The target is 50S ribosomal protein L18 from Mesangiospermae: MSLAKRYVLRLFISLKYVTANVVDRQSGRVVVTASSVEKPLRDGLECGRTCNAKAAAAVGEVLAMRIKVDGLAREPIHAAAAKEIEKKGFKNRTKVWAILNALRNHGVNLHIDDDGDHRPHV

The starting binder is a nanobody, numbered sequentially along its chain: QVQLVQSGGGLVQAGGSLRLSCAASVRISSIFAMGWYRQAPGKQRELVADILRRGKGAYADSGKGRFTISRDNAKNTVYLQMNRLKPEDTAVYYCHAFFSSPSLGEAWGQGTQVTVSS

The predicted pose of the binder on its target:
């Protein structure tokens, strides 16, 4: 039996950089990555900023292309979007949305995890 | 084909209030998140507030303490209550929905103008 959520999206958003990784939980390795500070993405950033919403969208678009090239186009990729959004603070929510929208618009099979994890306090 | 139909908005004096509405053509409980963006002339579209299906509203600094986002699942509607409006709040406001299902994607409302005069 394979893992129910084999491929997971992990986002790293700082004041200067945006990086998105696909992690294969079966191997524990990052199998696809894209970052706003890579030369191909930097050359396309007209505002000169590598951490704004345009940079985040570009990261998502490049990640989607690389997912397809690596043969993962039809594989479910799971995102704990509620955790990412709430953890990263409001200033970064636009960037998270930009990445998720770009992945979906470019055909990635992106599954948004339900945030209904109910845990009794006892 | 999810549709988001916006209502509310218009012209108001500084210090006034407006309530924007966004009605969805599907059950709002199937929507992972809804939010409001705004775009002033010559500026980038910016997130003003959002609300996750099971979360509280969250707000940009520009509207914190003045704006309230809420959802009414029975009416399939999300609201943005805007109090103590300032001329800087003048913009076209857009409702946005992001769905849990990959087949549904996202949806945007048609936009509504909010104009705050001094």
């Amino acid at each position: 039996m394979s893992l129910a959520k084999r491929y997971v999206l992990r986002l790293f958003i700082s004041l200067k950089y945006v990086t998105a990784n696909v992690v294969d939980r079966q191997s524990g390795r990052v199998v696809v990555t894209a970052s706003s500070v890579e030369k191909p993405l930097r050359d396309g950033l007209e505002c000169g900023r590598t951490c704004n919403a345009k940079a985040a969208a570009a990261v998502g678009e490049v990640l989607a292309m690389r997912i397809k090239v690596d043969g993962l186009a039809r594989e479910p990729i799971h995102a704990a979007a509620a955790k990412e959004i709430e953890k990263k603070g409001f200033k970064n929510r636009t960037k998270v949305w930009a990445i998720l929208n770009a992945l979906r618009n470019h055909g990635v099979n992106l599954h948004i995890d339900d945030d209904g994890d109910h845990r009794p306090h006892v | 084909q999810v549709q988001l139909v916006q209502s509310g908005g218009g012209l108001v004096q500084a210090g006034g209030s407006l309530r924007l509405s966004c009605a969805a053509s599907v059950r709002i409980s199937s929507i992972f998140a809804m939010g409001w963006y705004r775009q002033a002339p010559g500026k980038q579209r910016e997130l003003v507030a959002d609300i996750l299906r099971r979360g509280k509203g969250a707000y940009a600094d520009s509207g914190k303490g003045r704006f309230t986002i809420s959802r009414d699942n029975a009416k399939n509607t999300v609201y943005l209550q805007m109090n103590r409006l300032k001329p800087e709040d003048t913009a076209v406001y857009y409702c946005h929905a992001f769905f849990s299902s990959p087949s549904l994607g996202e949806a945007w409302g048609q936009g509504t103008q909010v104009t705050v005069s001094s």

All structures and effects described here come from a computer model's assessment of the interface, not from measurement.

Step 1. Binder Asp50, in CDR2, forms a salt bridge with target Arg93 and a hydrogen bond to Trp97. Is the D50H variant predicted to enhance binding?

Result: No, predicted binding falls sharply, and the model cannot place the variant reliably. Histidine is bulkier and lacks the negative charge, so it probably fits poorly against these two helix residues. The starting design remains the current lead.

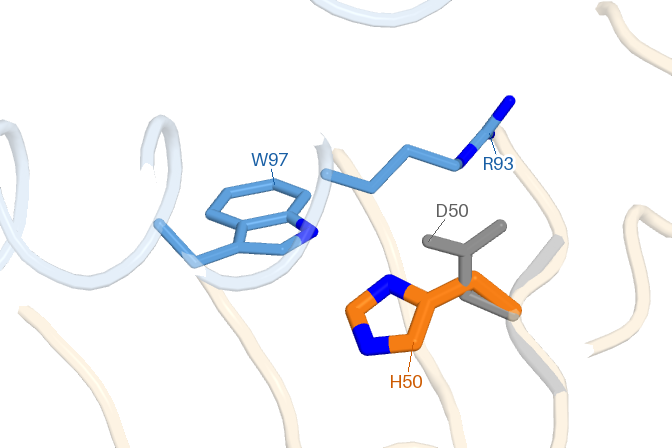
D50H, laid onto the earlier pose, with the old side chain gray, the new one orange and target Arg93 and Trp97 blue. Here and below, any dashes link polar atoms that lie close in one sampled model; the description keeps to bonds found in a majority of the models.

Step 2. Binder Leu52, in CDR2, rests against target Ala82, Glu86 and Trp97. Is the binder expected to be worse than the current lead after L52I?

Result: No, it is expected to bind about the same, and the substitution is not kept. Ile52 retains target Ala82 and trades the other contacts for Ile85. This largely nonpolar patch seems to accept either isomer.

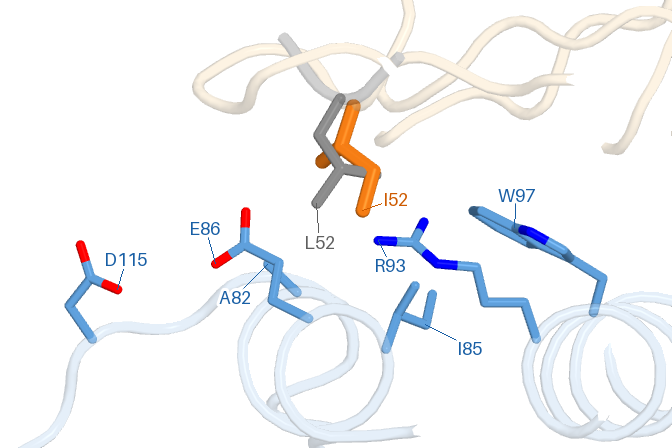
L52I among target Ala82, Ile85, Glu86 and Trp97.

Step 3. Binder Ser101, in CDR3, only grazes target Arg104. State whether S101V is predicted to be favourable or unfavourable for binding.

Result: Neither; it looks neutral and is set aside. Valine also just brushes target Arg104, so its extra nonpolar surface apparently finds little to cover.

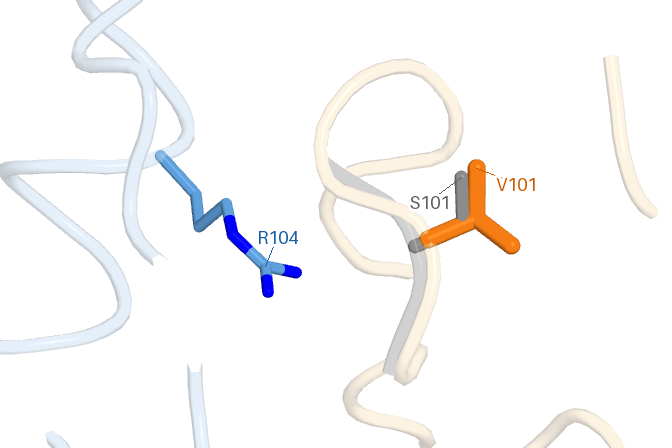
S101V beside target Arg104.

Step 4. Binder Arg53, in CDR2, makes a salt bridge with Asp114 in a target loop. Assume R53H is introduced. Is binding predicted to drop?

Result: No, it is predicted to stay level, and Arg53 is retained. His53 has no lasting contact with the target. The bridge seems dispensable in this particular design, perhaps because binder Arg54 also pairs with Asp114.

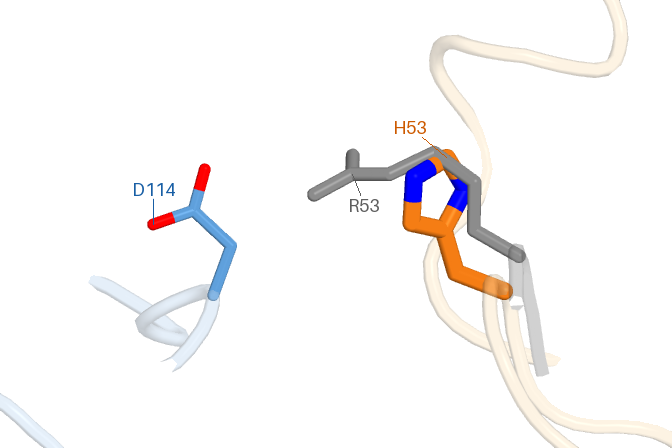
R53H near target Asp114.

Step 5. Binder Gly55, in CDR2, makes no consistent contact with the target. Does G55K make the nanobody a weaker binder in the model?

Result: Not weaker; it is predicted to be stronger. Lys55 lies against target Glu86 and forms salt bridges with both Glu86 and Asp115. A long, positively charged side chain likely reaches acidic groups that glycine cannot. This variant becomes the current lead.

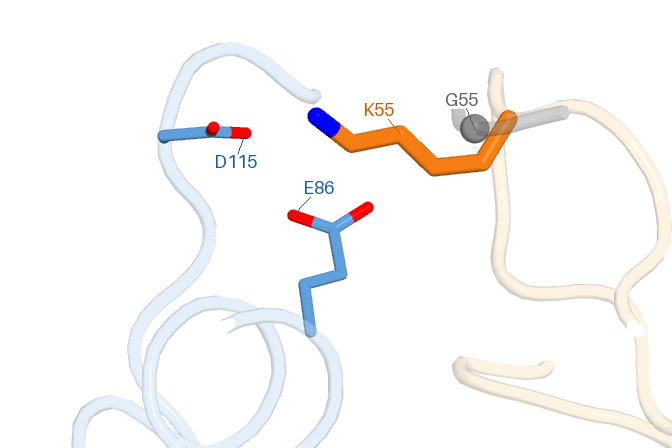
G55K with target Glu86 and Asp115.

Step 6. Binder Ala58, in CDR2, sits against Phe90 on a target helix. Is A58L predicted to be harmful or helpful to the complex?

Result: Helpful, and the variant, carrying G55K and A58L, becomes the current lead. Leu58 covers target Glu86 as well as Phe90, plausibly burying more surface.

The surrounding contacts shift too. Binder Phe32 moves from target Ala81 to Ile85, binder Tyr37 meets target Thr94, and binder Asp50 gains target Phe90 while losing its hydrogen bond to Trp97. Binder Lys55 gives up its salt bridge with target Glu86. The gain may therefore reflect the whole rearrangement.

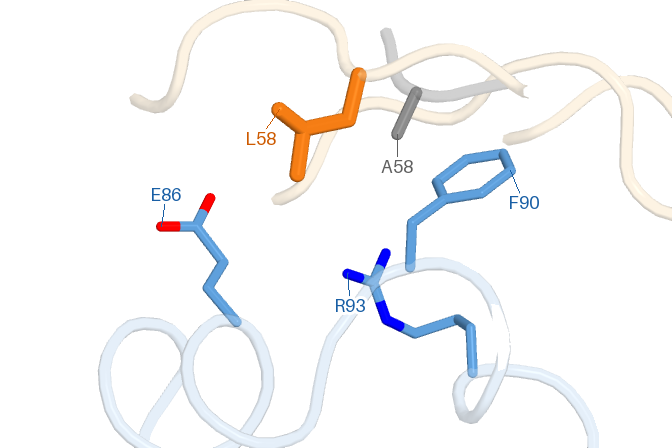
A58L with target Glu86, Phe90 and Arg93.

Step 7. In the current lead, binder Ser100 in CDR3 lies against Ile112 on a target strand. Is the S100I variant predicted to enhance binding?

Result: No, it greatly reduces predicted binding and is dropped. Ile100 leaves target Ile112 and makes a backbone hydrogen bond to Arg104. Pairing two isoleucines might look attractive, but the larger, branched side chain may not fit where serine does.

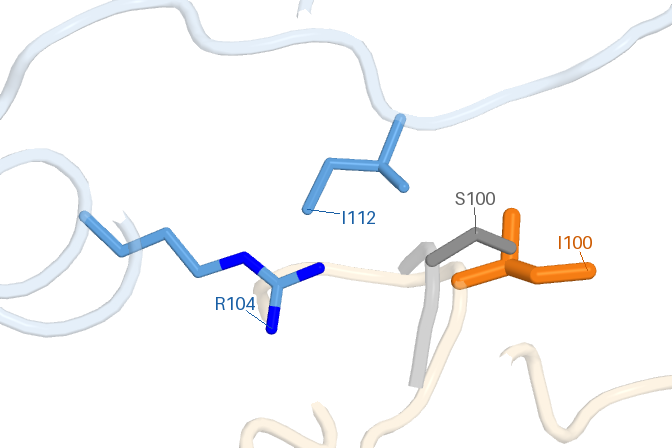
S100I with target Arg104 and Ile112.

Step 8. Binder Gly105, in CDR3, hydrogen-bonds through its backbone to target Arg104. Is the binder expected to be worse than the current lead after G105P?

Result: Yes, it is expected to bind far worse, so Gly105 stays. Pro105 makes no steady contact. Elsewhere, binder Phe32, Asp50 and Lys55 recover the contacts lost in step 6, while binder Tyr37, Leu47 and Asp50 part from target Thr94, Arg93 and Phe90, respectively. Proline restricts the backbone and has no amide hydrogen, which may be costly with the neighbouring residues as they stand.

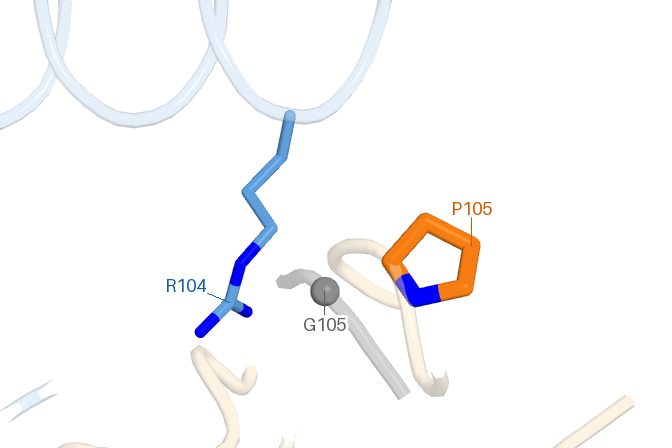
G105P beside target Arg104.

Step 9. Binder Phe32, in CDR1, nestles among target Ala82, Ile85, Trp97 and Ile112. State whether F32W is predicted to be favourable or unfavourable.

Result: Strongly unfavourable, with no dependable bound structure, and the current lead stands. Phenylalanine may already fill this hydrophobic pocket, leaving no room for tryptophan's larger ring system.

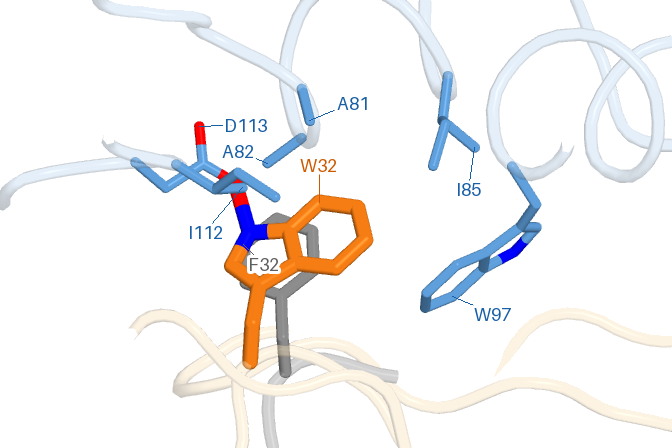
F32W among target Ala81, Ala82, Ile85, Trp97 and Ile112.

Step 10. Assume G105D is introduced in CDR3, replacing the binder glycine whose backbone bonds to target Arg104. Is binding predicted to drop?

Result: Yes, it is predicted to drop steeply, and the variant is discarded with its placement uncertain. An acid near an arginine does not guarantee a salt bridge. Together with step 8, this suggests that the loop in the current lead relies on glycine's small size or flexibility.

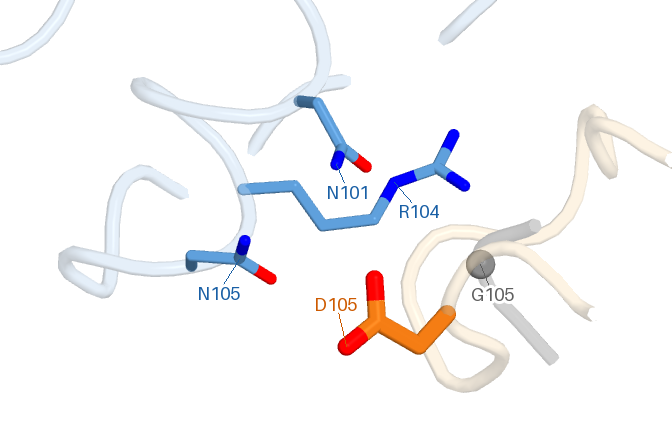
G105D near target Asn101, Arg104 and Asn105.

Step 11. Binder Asp50 now touches target Phe90 and Arg93 and forms a salt bridge with the arginine. Does D50E make the nanobody a weaker binder in the model?

Result: Yes, a much weaker one, with no convincing pose, so Asp50 stays. Glutamate preserves the charge but is one carbon longer. Since histidine also fares badly, the site probably needs aspartate's short reach, and charge alone is not enough.

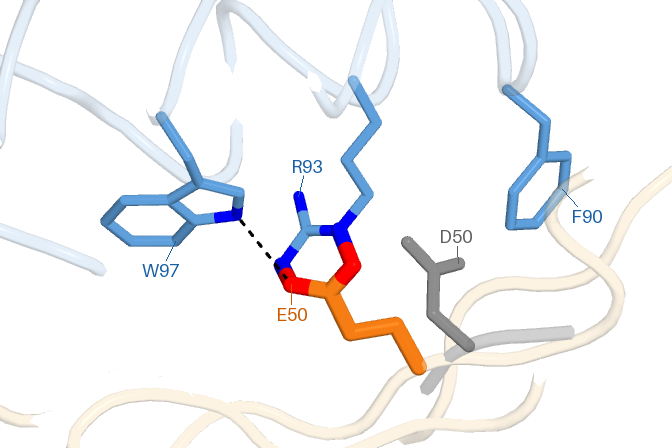
D50E with target Phe90, Arg93 and Trp97.

Step 12. Binder His96, at the base of CDR3, makes only glancing contact with target Trp97. Is H96M predicted to be harmful or helpful to the complex?

Result: Very harmful; the model finds no trustworthy arrangement, and the current lead is unchanged. So slight a contact does not explain the loss. Histidine might instead support the binder's own structure.

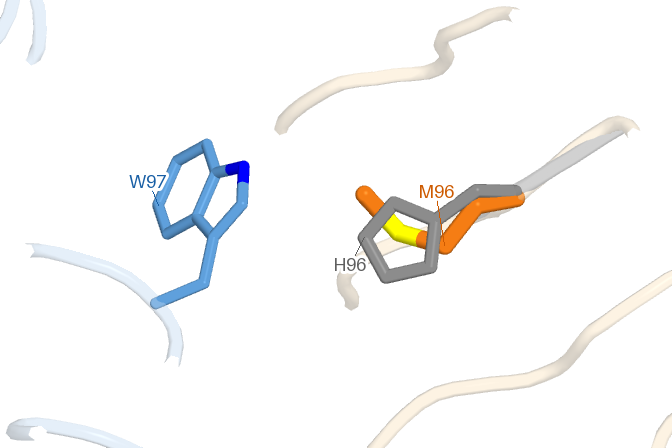
H96M, laid onto the earlier pose, near target Trp97.

Step 13. Binder Tyr59 in CDR2 skims target Phe90. In CDR3, Ser100 lies against target Ile112, and the Ser101 backbone bonds to target Arg104. Is the variant combining Y59K, S100G and S101N predicted to enhance binding?

Result: No, predicted binding is much reduced, the pose is unreliable, and none of the three is kept. Glycine could loosen CDR3 and forfeit the contact with target Ile112, but the effects of the substitutions cannot be separated.

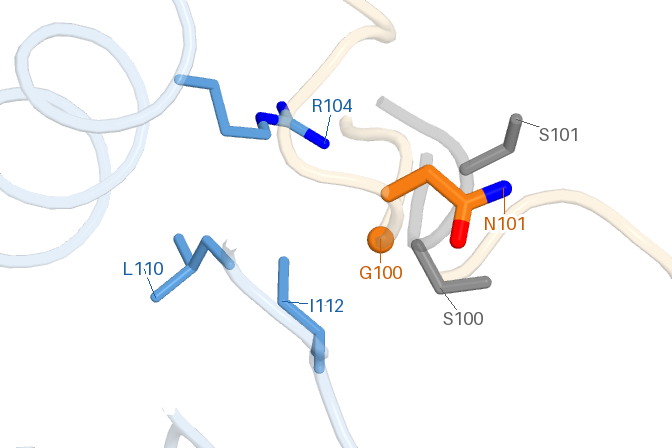
S100G and S101N, laid onto the earlier pose, with target Arg104, Leu110 and Ile112.

Step 14. In the binder's CDR2, Leu52 touches target Ala82 and Ile85, Arg53 pairs with target Asp114, and Tyr59 lightly meets target Phe90. Is the binder expected to be worse than the current lead after L52I, R53E and Y59P together?

Result: Yes, far worse, with no well-defined complex, and the set is rejected. L52I alone is neutral in the starting design, which points tentatively to the other two. Glu53 could repel target Asp114, and Pro59 could distort the binder's backbone.

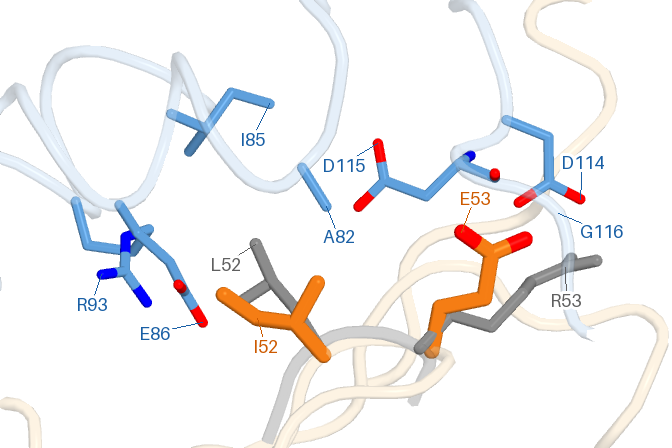
L52I and R53E, laid onto the earlier pose, with target Ala82, Ile85, Glu86 and Asp114.

Step 15. Binder Arg53 both lies against target Asp114 and forms a salt bridge with it. State whether R53S alone is predicted to be favourable or unfavourable.

Result: Highly unfavourable; the model cannot settle on a pose, and Arg53 stays. Losing the bridge is an incomplete explanation, because histidine loses it without penalty in step 4. Serine may be too small, or the current lead may depend on this arginine more than the starting design does.

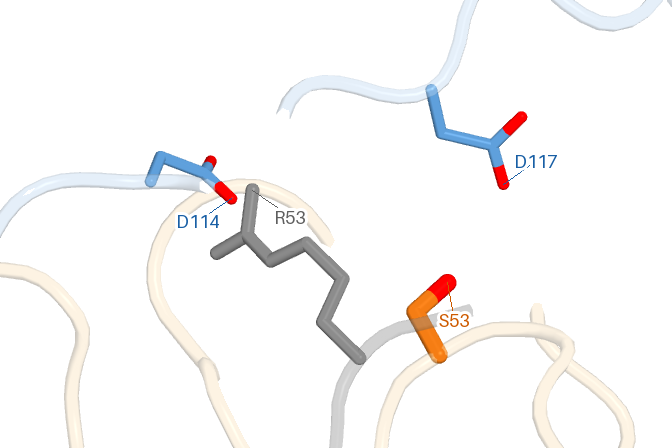
R53S, laid onto the earlier pose, near target Asp114 and Asp117.

Step 16. Binder Ala33, in CDR1, sits against target Trp97. Assume A33V is introduced. Is binding predicted to drop?

Result: Yes, it is predicted to drop markedly, without a credible pose, and the current lead stands. The space beside the target's tryptophan probably holds a methyl group but not a branched side chain.

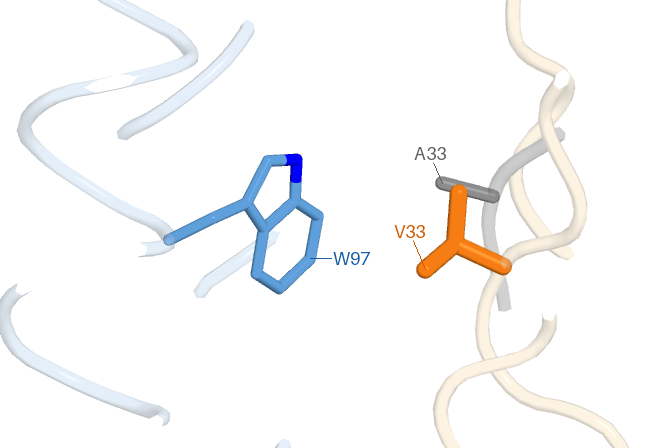
A33V beside target Trp97.

Step 17. Binder Leu58 in CDR2 covers target Glu86 and Phe90. In CDR3, the Gly105 backbone bonds to target Arg104, and Glu106 hydrogen-bonds to target Asn101. Do L58A, G105P and E106T together make the nanobody a weaker binder in the model?

Result: Not weaker; it is predicted to be far stronger and becomes the current lead. The restored Ala58 touches target Phe90 and Arg93, while Pro105 only brushes target Arg104 and Asn105. Thr106 settles against target Asn101, Arg104 and Asn105, hydrogen-bonding to Asn105 through both backbone and side chain.

Binder Gln44, in the framework, also reaches target Lys54. Binder Phe32 regains target Ala81, and Asp50 regains its bond to target Trp97, while the contacts of binder Tyr37, Leu47 and Asp50 lost in step 8 are lost here too. These last shifts accompany opposite outcomes, so they hardly explain the gain.

A short, polar threonine plausibly suits this stretch of target helix, but it is never tested alone, so the credit belongs to the combination. Proline, damaging by itself, evidently depends on its context.

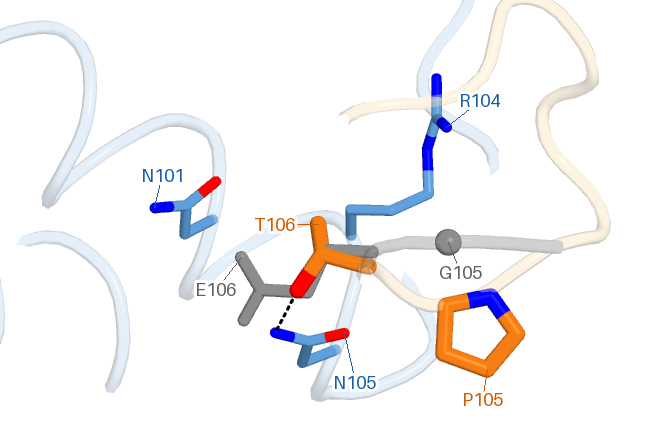
E106T and G105P, with the old binder laid onto the new pose, beside target Asn101, Arg104 and Asn105.

The best design overall is the step 17 variant, which differs from the start by G55K, G105P and E106T and is predicted to bind far better, with a confidently modelled interface: QVQLVQSGGGLVQAGGSLRLSCAASVRISSIFAMGWYRQAPGKQRELVADILRRKKGAYADSGKGRFTISRDNAKNTVYLQMNRLKPEDTAVYYCHAFFSSPSLPTAWGQGTQVTVSS

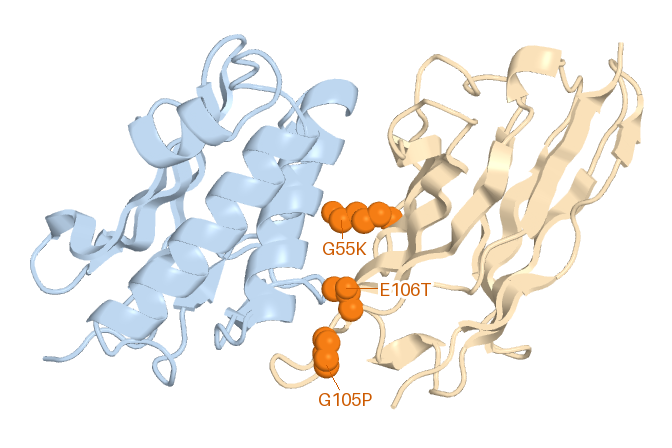
The whole final complex, with the target pale blue, the binder pale orange and the side chains that differ from the start as orange spheres.

The predictions favour a close-fitting hydrophobic centre around target Trp97 and Ile112. Binder Phe32, Ala33 and Phe98 supply it, with leucine or isoleucine at 52 covering target Ala82 and Ile85. Binder Leu47, Ala58 and Ala60 surround target Phe90. Leucine at 58 helps in one setting, but the best design does without it.

Around that centre, the model favours matched charges: a short aspartate at binder position 50 for target Arg93, lysine at 55 for target Glu86, and arginine at 53 as the safest choice for target Asp114. In CDR3, it favours backbone hydrogen bonds to target Arg104, made by binder Phe99, Ser101 and Leu104, and a threonine at 106 facing target Asn101 and Asn105, in company with Pro105 and Ala58.

The predictions argue against enlarging binder positions 32, 33, 50 and 100, exchanging His96 for methionine, shrinking Arg53 to serine, and replacing Gly105 with proline or aspartate on its own.